A glutamine stands on a helix in the middle of our site, with greasy isoleucines and a positively charged arginine close by. Its amide can both give and accept hydrogen bonds. It belongs to our target, a carrier domain of surfactin synthase subunit 1 from Bacillus subtilis.

Here is the target: APTTDMEELLAGIWQDVLGMSEVGVTDNFFSLGGDSIKGIQMASRLNQHGWKLEMKDLFQHPTIEELTQYVERAE

And here is our starting binder, a nanobody: EVQLVESGGGLVQPGRSLTLSCAASGFTSGIDAAGWYRQAPGKQRELVAAILDDFTMYADSVKGRFTISRDNAKNSIYLQMNSLRPEDTALYYCAAADESRPNKVYWGQGTQVTVSS

Every structure and every change in binding here is computed from predicted interfaces, and none is measured. Residues are numbered straight along each chain, without an antibody scheme.

That glutamine is the target's Gln41. From the binder's first recognition loop, CDR1, Asp32 hydrogen-bonds to it and forms a salt bridge with target Arg45. CDR2 lies against the target's Ile40, Ser44 and Asn47 and reaches its Met55 and Phe59. CDR3 meets Gln41 too, along with target Leu18 and Gly19. This design is our first running best.

We begin with Met57→Asp + Pro102→Tyr, a variant predicted to bind more weakly than the running best. Binder Met57 rests on the target's Met55 and Phe59, and the backbone of Pro102 hydrogen-bonds to target Gln41. The variant cannot be placed reliably, so we can only infer a cause: perhaps a charge on an oily patch, perhaps a reshaped loop. Neither mutation is kept.

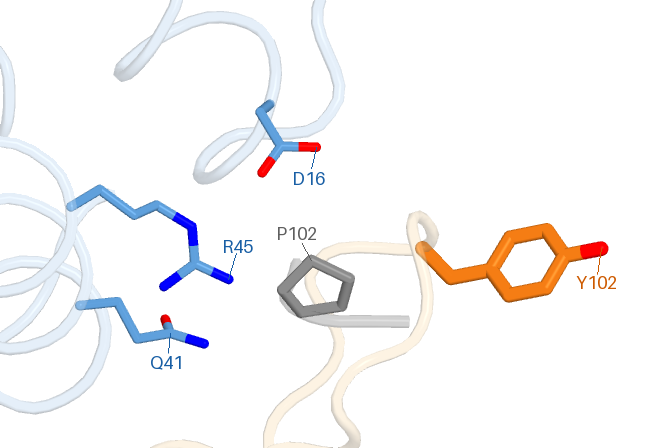
Pro102→Tyr overlaid on the earlier pose, with the old side chain gray, the new one orange, and target Asp16, Gln41 and Arg45 blue. These views use one predicted model apiece and draw its polar contacts as dashes; a bond that most other predictions lack is treated as absent in the text.

Assuming the binder acquires Ala97→Val + Pro102→Gly, the complex is expected to be less stable. Ala97 only grazes target Gln41, the residue that Pro102's backbone bonds to. The new arrangement is uncertain. Proline restrains a backbone and glycine frees it, which may matter here, though the valine could also be responsible. We stay with the start.

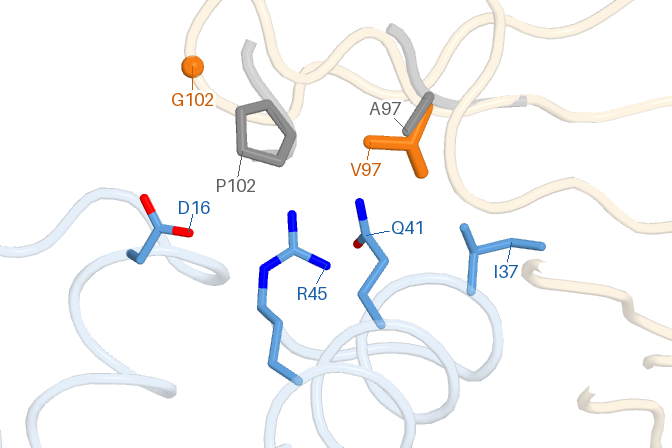
Ala97→Val + Pro102→Gly on the earlier pose, near target Asp16, Ile37, Gln41 and Arg45.

When Asp32→Leu + Thr56→Val is applied, modelled contact with the target should weaken. Thr56 hardly reaches target Ile40, whereas Asp32 engages both Gln41 and Arg45. We have no dependable new structure, but a leucine side chain can make neither of those polar bonds. The pair is dropped.

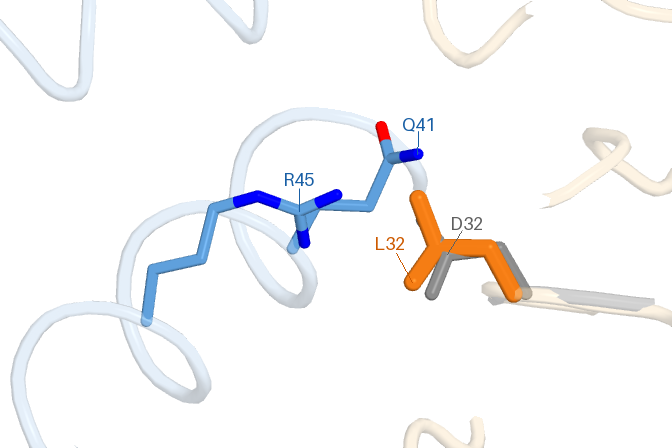
Asp32→Leu on the earlier pose, beside target Gln41 and Arg45.

The next trial, Leu52→Phe + Asn103→Ile, is predicted to show weaker binding than the running best. Binder Leu52 nestles among target Ile40, Gln41 and Ser44, and Asn103 lies against Leu18 and Gly19. A ring might crowd the first spot, or a branched side chain the second, but the variant's position is too uncertain to tell. We keep neither.

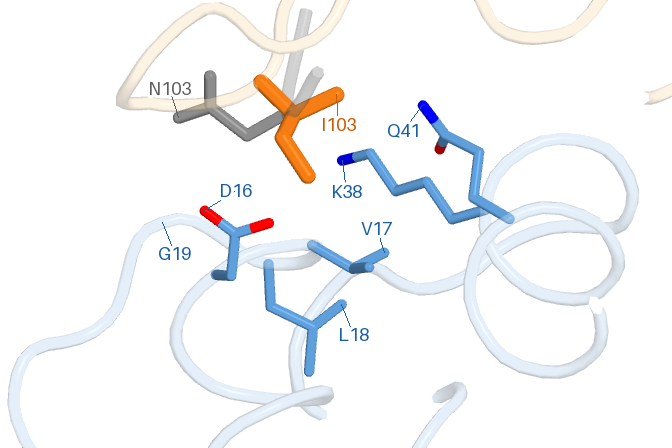
Asn103→Ile on the earlier pose, with target residues including Leu18, Gly19 and Lys38.

Suppose the binder takes Asp32→Glu + Asp53→Leu. The computed complex is less stable, with no trustworthy pose, and we leave it behind. Glutamate retains the charge that pairs with target Arg45 but carries it farther out, while leucine lacks the carboxylate of Asp53, which hydrogen-bonds to target Ser44. Either could be the cost.

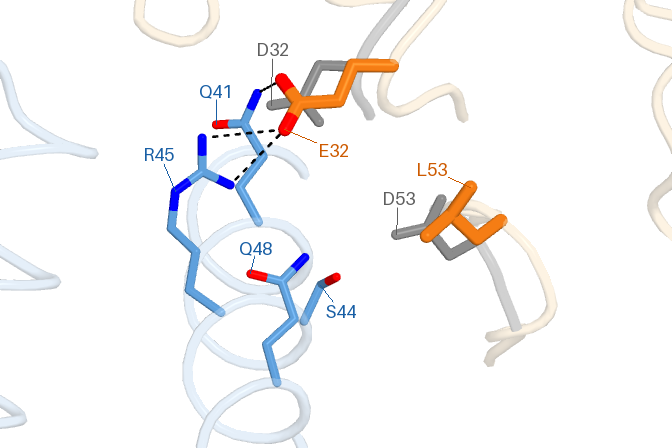
Asp32→Glu + Asp53→Leu with target Gln41, Ser44, Arg45 and Gln48.

With Asp32→Ser alone, contact with the target is expected to weaken, so the aspartate stays. This trial isolates the position. Although the new contacts are unresolved, serine is short and neutral, and I infer that a hydroxyl is a poor substitute for a carboxylate serving both Gln41 and Arg45 on the target.

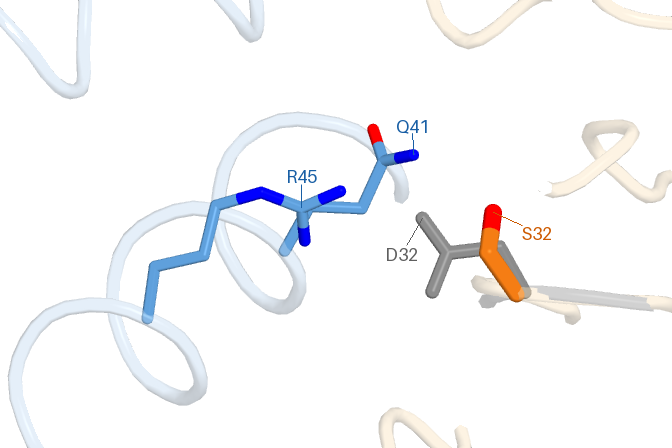
Asp32→Ser on the earlier pose, facing target Gln41 and Arg45.

The Val105→Phe variant is predicted to bind more strongly than the running best. Valine merely brushes target Ile37 and Lys38; the ring settles against both and against Gln41, plausibly filling space that valine leaves open. Elsewhere, binder Ala33 and Ala50 pick up target Ile37, and Met57 picks up Ile40. Meanwhile the binder's Tyr37, Leu47 and Phe55 let go of target Ile37, Ser36 and Ile40, respectively. We carry Phe105 forward.

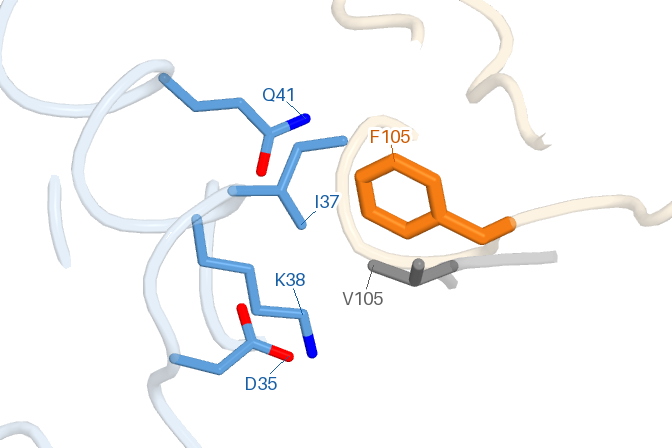
Val105→Phe among target Asp35, Ile37, Lys38 and Gln41.

If the binder now acquires Asp32→Lys + Ala34→Val, the modelled complex is far less stable. Ala34 has only a glancing contact with target Ile37. Lysine, however, puts a positive charge where Asp32 pairs with target Arg45. Repulsion is a reasonable guess, though we have two mutations and no reliable structure. Both are discarded.

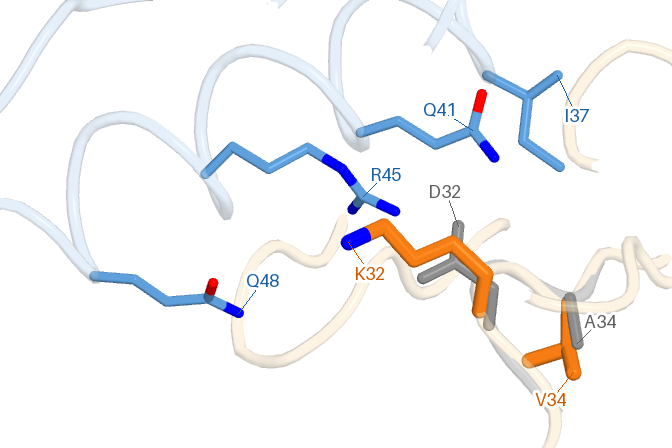
Asp32→Lys + Ala34→Val on the earlier pose, near target Ile37, Gln41, Arg45 and Gln48.

When Met57→His + Asn103→Ser is applied, predicted contact should strengthen. Histidine keeps methionine's contacts with target Ile40 and Phe59 but gives up Ser36 and Met55. Serine stays on target Leu18, leaves Gly19, and adds a backbone hydrogen bond to Lys38, perhaps because the loop seats differently. Binder Leu47 and Phe55 regain target Ser36 and Ile40, and Pro102 reaches Asp16, although Asp53 loses its bond to Ser44. We cannot divide the credit, and both mutations join the running best.

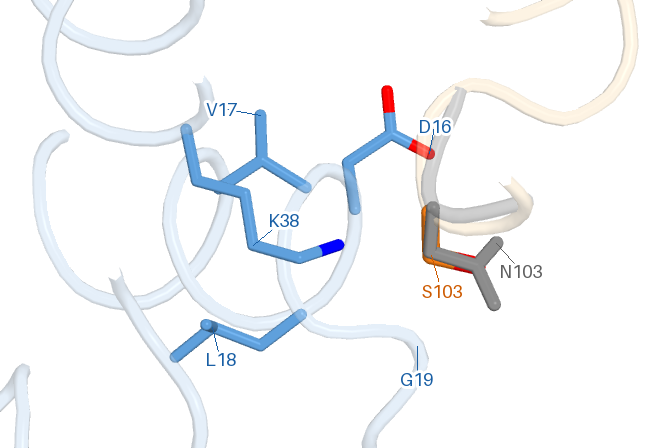
Asn103→Ser beside the target's Asp16 through Gly19 and Lys38.

The Asp32→Asn + Phe55→Ile variant is expected to show much weaker binding than the running best. Look at what survives: asparagine still hydrogen-bonds to target Gln41, but the salt bridge to Arg45 is gone. Isoleucine still covers target Ile40, Ala43 and Ser44, but falls short of Asn47. The binder's CDR3 also loses contacts with Asp16 and Leu18 and its backbone bond to Lys38. Charge and reach may both count, and we keep neither mutation.

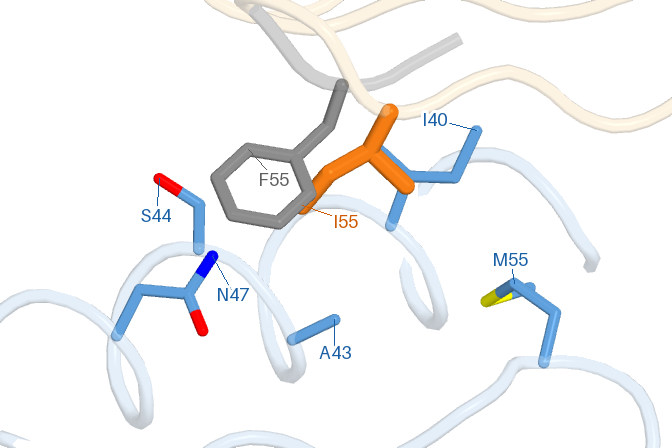
Binder Phe55→Ile with target Ile40, Ala43, Ser44, Asn47 and Met55.

Assuming Phe55→Tyr + Ser103→Gly, the complex is predicted to be much less stable. Tyrosine adds a hydroxyl to a ring already fitted along the target helix from Ile40 to Asn47, and glycine may loosen the backbone that bonds to target Lys38. Without a credible pose these remain guesses. The running best stands.

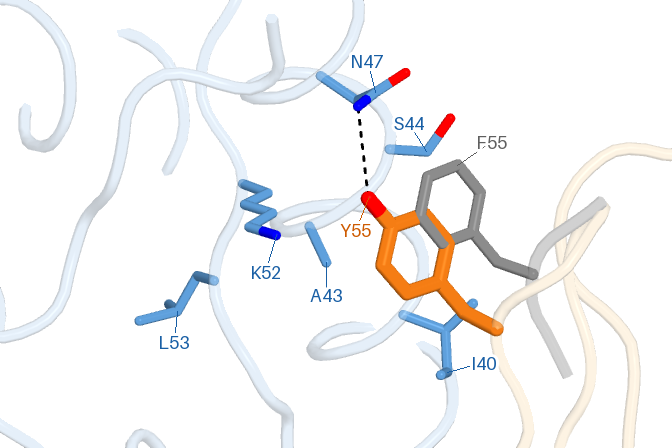
Binder Phe55→Tyr with target residues including Ile40, Ala43, Ser44 and Asn47.

Apply Pro102→Tyr by itself, and computed contact should weaken sharply. Proline at this stage leans on target Asp16 while its backbone bonds to Gln41. Where the tyrosine ends up is unclear. Since the earlier pair containing glycine also fares worse, proline's hold on the loop shape seems a likelier explanation than size alone. Proline stays.

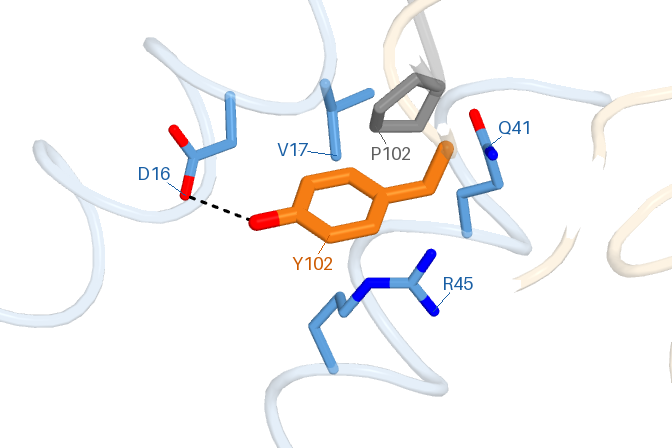
Pro102→Tyr near target Asp16, Val17, Gln41 and Arg45.

The Ala34→Thr + His57→Trp variant is predicted to show stronger binding than the running best. Threonine, like alanine, just skims target Ile37. Tryptophan holds on to target Ile40 and trades Phe59 for Ser36. Binder Leu47 also gains target Ile37, and Asp53 recovers its hydrogen bond to Ser44. The broad ring is the tempting explanation, but no trial separates it from the threonine. Both go forward.

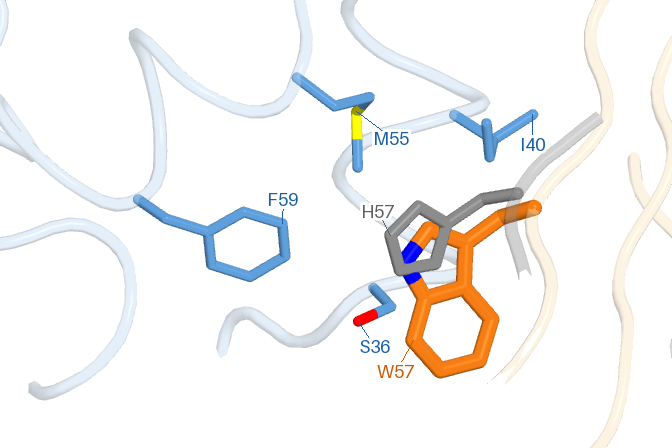
His57→Trp with target Ser36, Ile40, Met55 and Phe59.

Give the binder Thr56→Pro + Ser103→Glu, and the complex is expected to be far less stable. Position 56 loses only a faint touch on target Ile40. Glutamate keeps target Leu18 and the backbone bond to Lys38 and adds Gly19, and binder Trp57 even gains target Met55. These contacts don't explain the result, a reminder that touching more residues guarantees nothing. The pair is set aside.

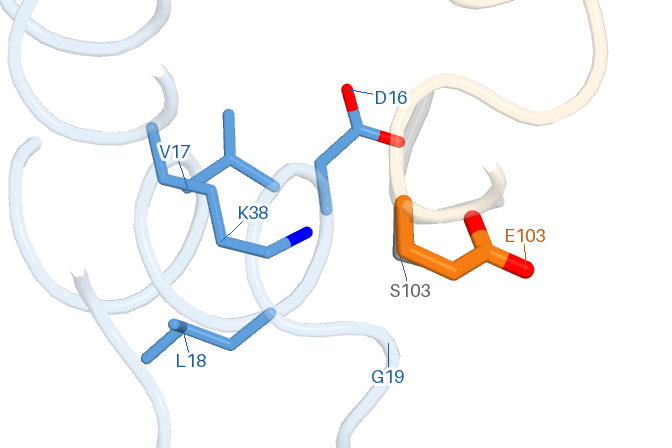
Ser103→Glu beside the target's Asp16 through Gly19 and Lys38.

When Asp54→Ser is applied, modelled contact should persist about unchanged. Neither side chain holds a lasting contact with the target, which probably explains the indifference, even between two binder residues that do engage it. We retain Asp54.

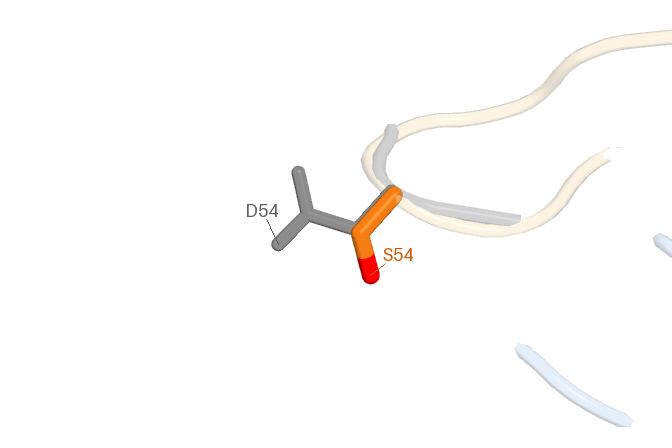
Asp54→Ser, with no target residue near enough to draw.

The Ala33→Tyr + Asp53→His variant is predicted to bind far more weakly than the running best. Little Ala33 tucks against target Ile37 and Gln41, where a tyrosine may not fit, and histidine may not reproduce Asp53's bond to Ser44. No convincing placement emerges to test either idea, and neither mutation is taken.

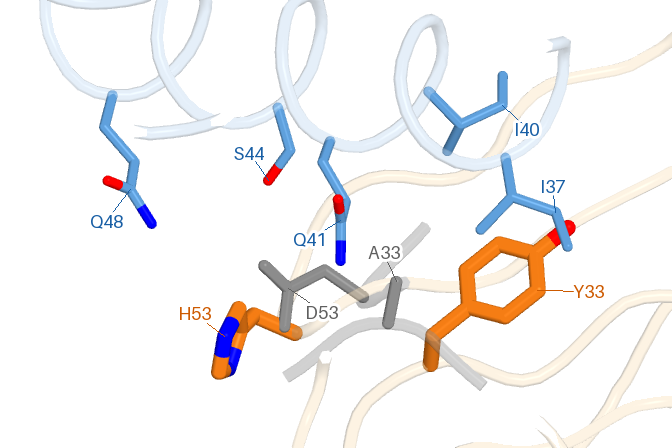
Ala33→Tyr + Asp53→His among target Ile37, Ile40, Gln41, Ser44 and Gln48.

Assuming the binder acquires Asp32→Trp + Phe55→Ile, the computed complex is much less stable. Its geometry is uncertain, but tryptophan cannot form the salt bridge to target Arg45, and we have already seen a variant with this isoleucine miss target Asn47. We pass over this pair.

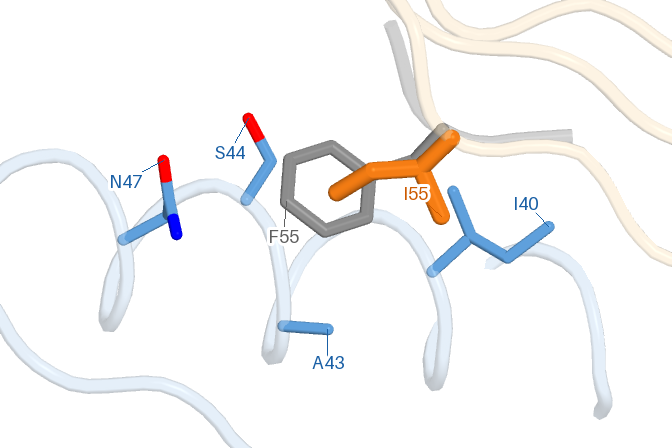
Binder Phe55→Ile with target Ile40, Ala43, Ser44 and Asn47.

With Asp32→Gln + Thr34→Met, contact is expected to weaken greatly. Glutamine could still hydrogen-bond to target Gln41 but offers Arg45 no charge, and methionine adds length where threonine scarcely meets target Ile37. We lack a reliable view of the new contacts, so the cause stays open. The running best is unchanged.

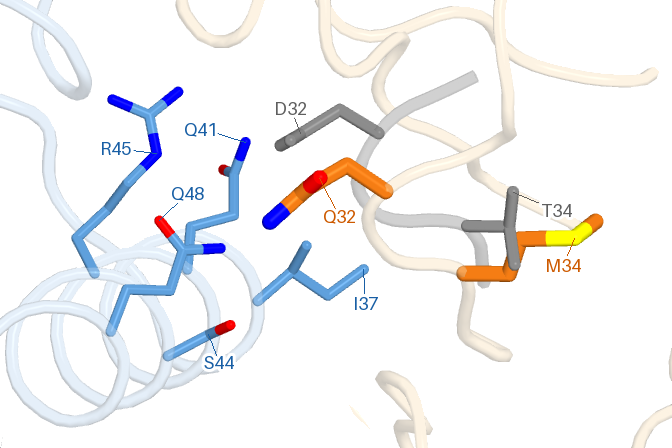
Asp32→Gln + Thr34→Met near target Ile37, Gln41, Ser44, Arg45 and Gln48.

The Phe105→Thr variant is predicted to show far weaker binding than the running best. The ring lies against target Ile37 and Gln41, whereas threonine only grazes Lys38. Over in CDR2, Asp53 loses its bond to target Ser44 and Phe55 slips off Asn47, suggesting that the ring helps seat the whole binder. Phe105 stays.

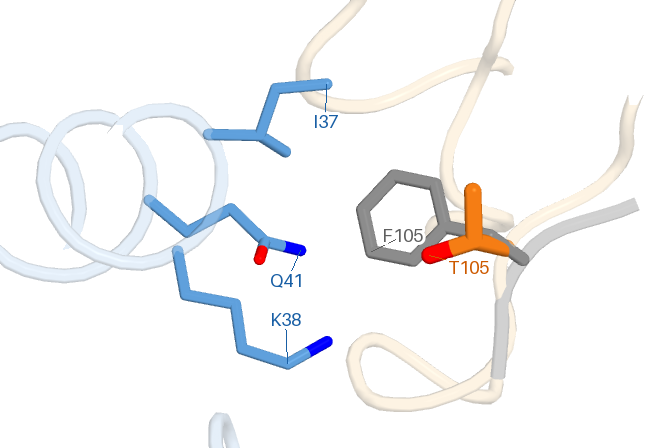
Phe105→Thr with target Ile37, Lys38 and Gln41.

So the best design overall carries Ala34→Thr + Met57→Trp + Asn103→Ser + Val105→Phe. Its predicted binding is far better than that of the start, with moderate confidence in the modelled interface.

Here is its sequence: EVQLVESGGGLVQPGRSLTLSCAASGFTSGIDATGWYRQAPGKQRELVAAILDDFTWYADSVKGRFTISRDNAKNSIYLQMNSLRPEDTALYYCAAADESRPSKFYWGQGTQVTVSS

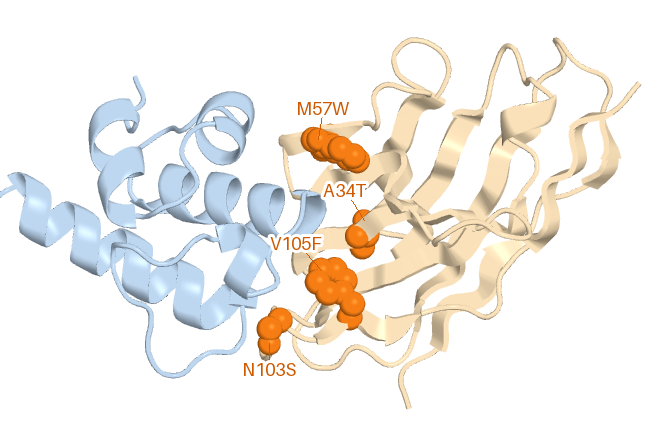
The whole final complex, target pale blue and binder pale orange, with side chains that differ from the start as orange spheres.

What, then, does this target want? The predictions favor a binder that surrounds its Gln41, and single mutations make the clearest case for three binder positions. At 32, they favor aspartate, which bonds to that glutamine and pairs with target Arg45. At 102, they favor proline, whose backbone meets the same glutamine. At 105, they favor phenylalanine over the smaller valine or threonine, with the ring covering target Ile37 and Gln41.

Paired mutations give more tentative support to the rest: a small Ala33, a nonpolar Leu52, Asp53 bonding to target Ser44, aromatic Phe55 and Trp57 around target Ile40, and Ser103 with its backbone bond to target Lys38. Thr34 arrives with the tryptophan, so its own worth is unknown, and position 54 tolerates serine.

As for what to avoid, the predictions argue against removing or reversing the charge at binder position 32, replacing the proline at 102, or shrinking the ring at 105. Less certainly, they also discourage bulk at 33 and a negative charge at 57, which faces an oily stretch of the target.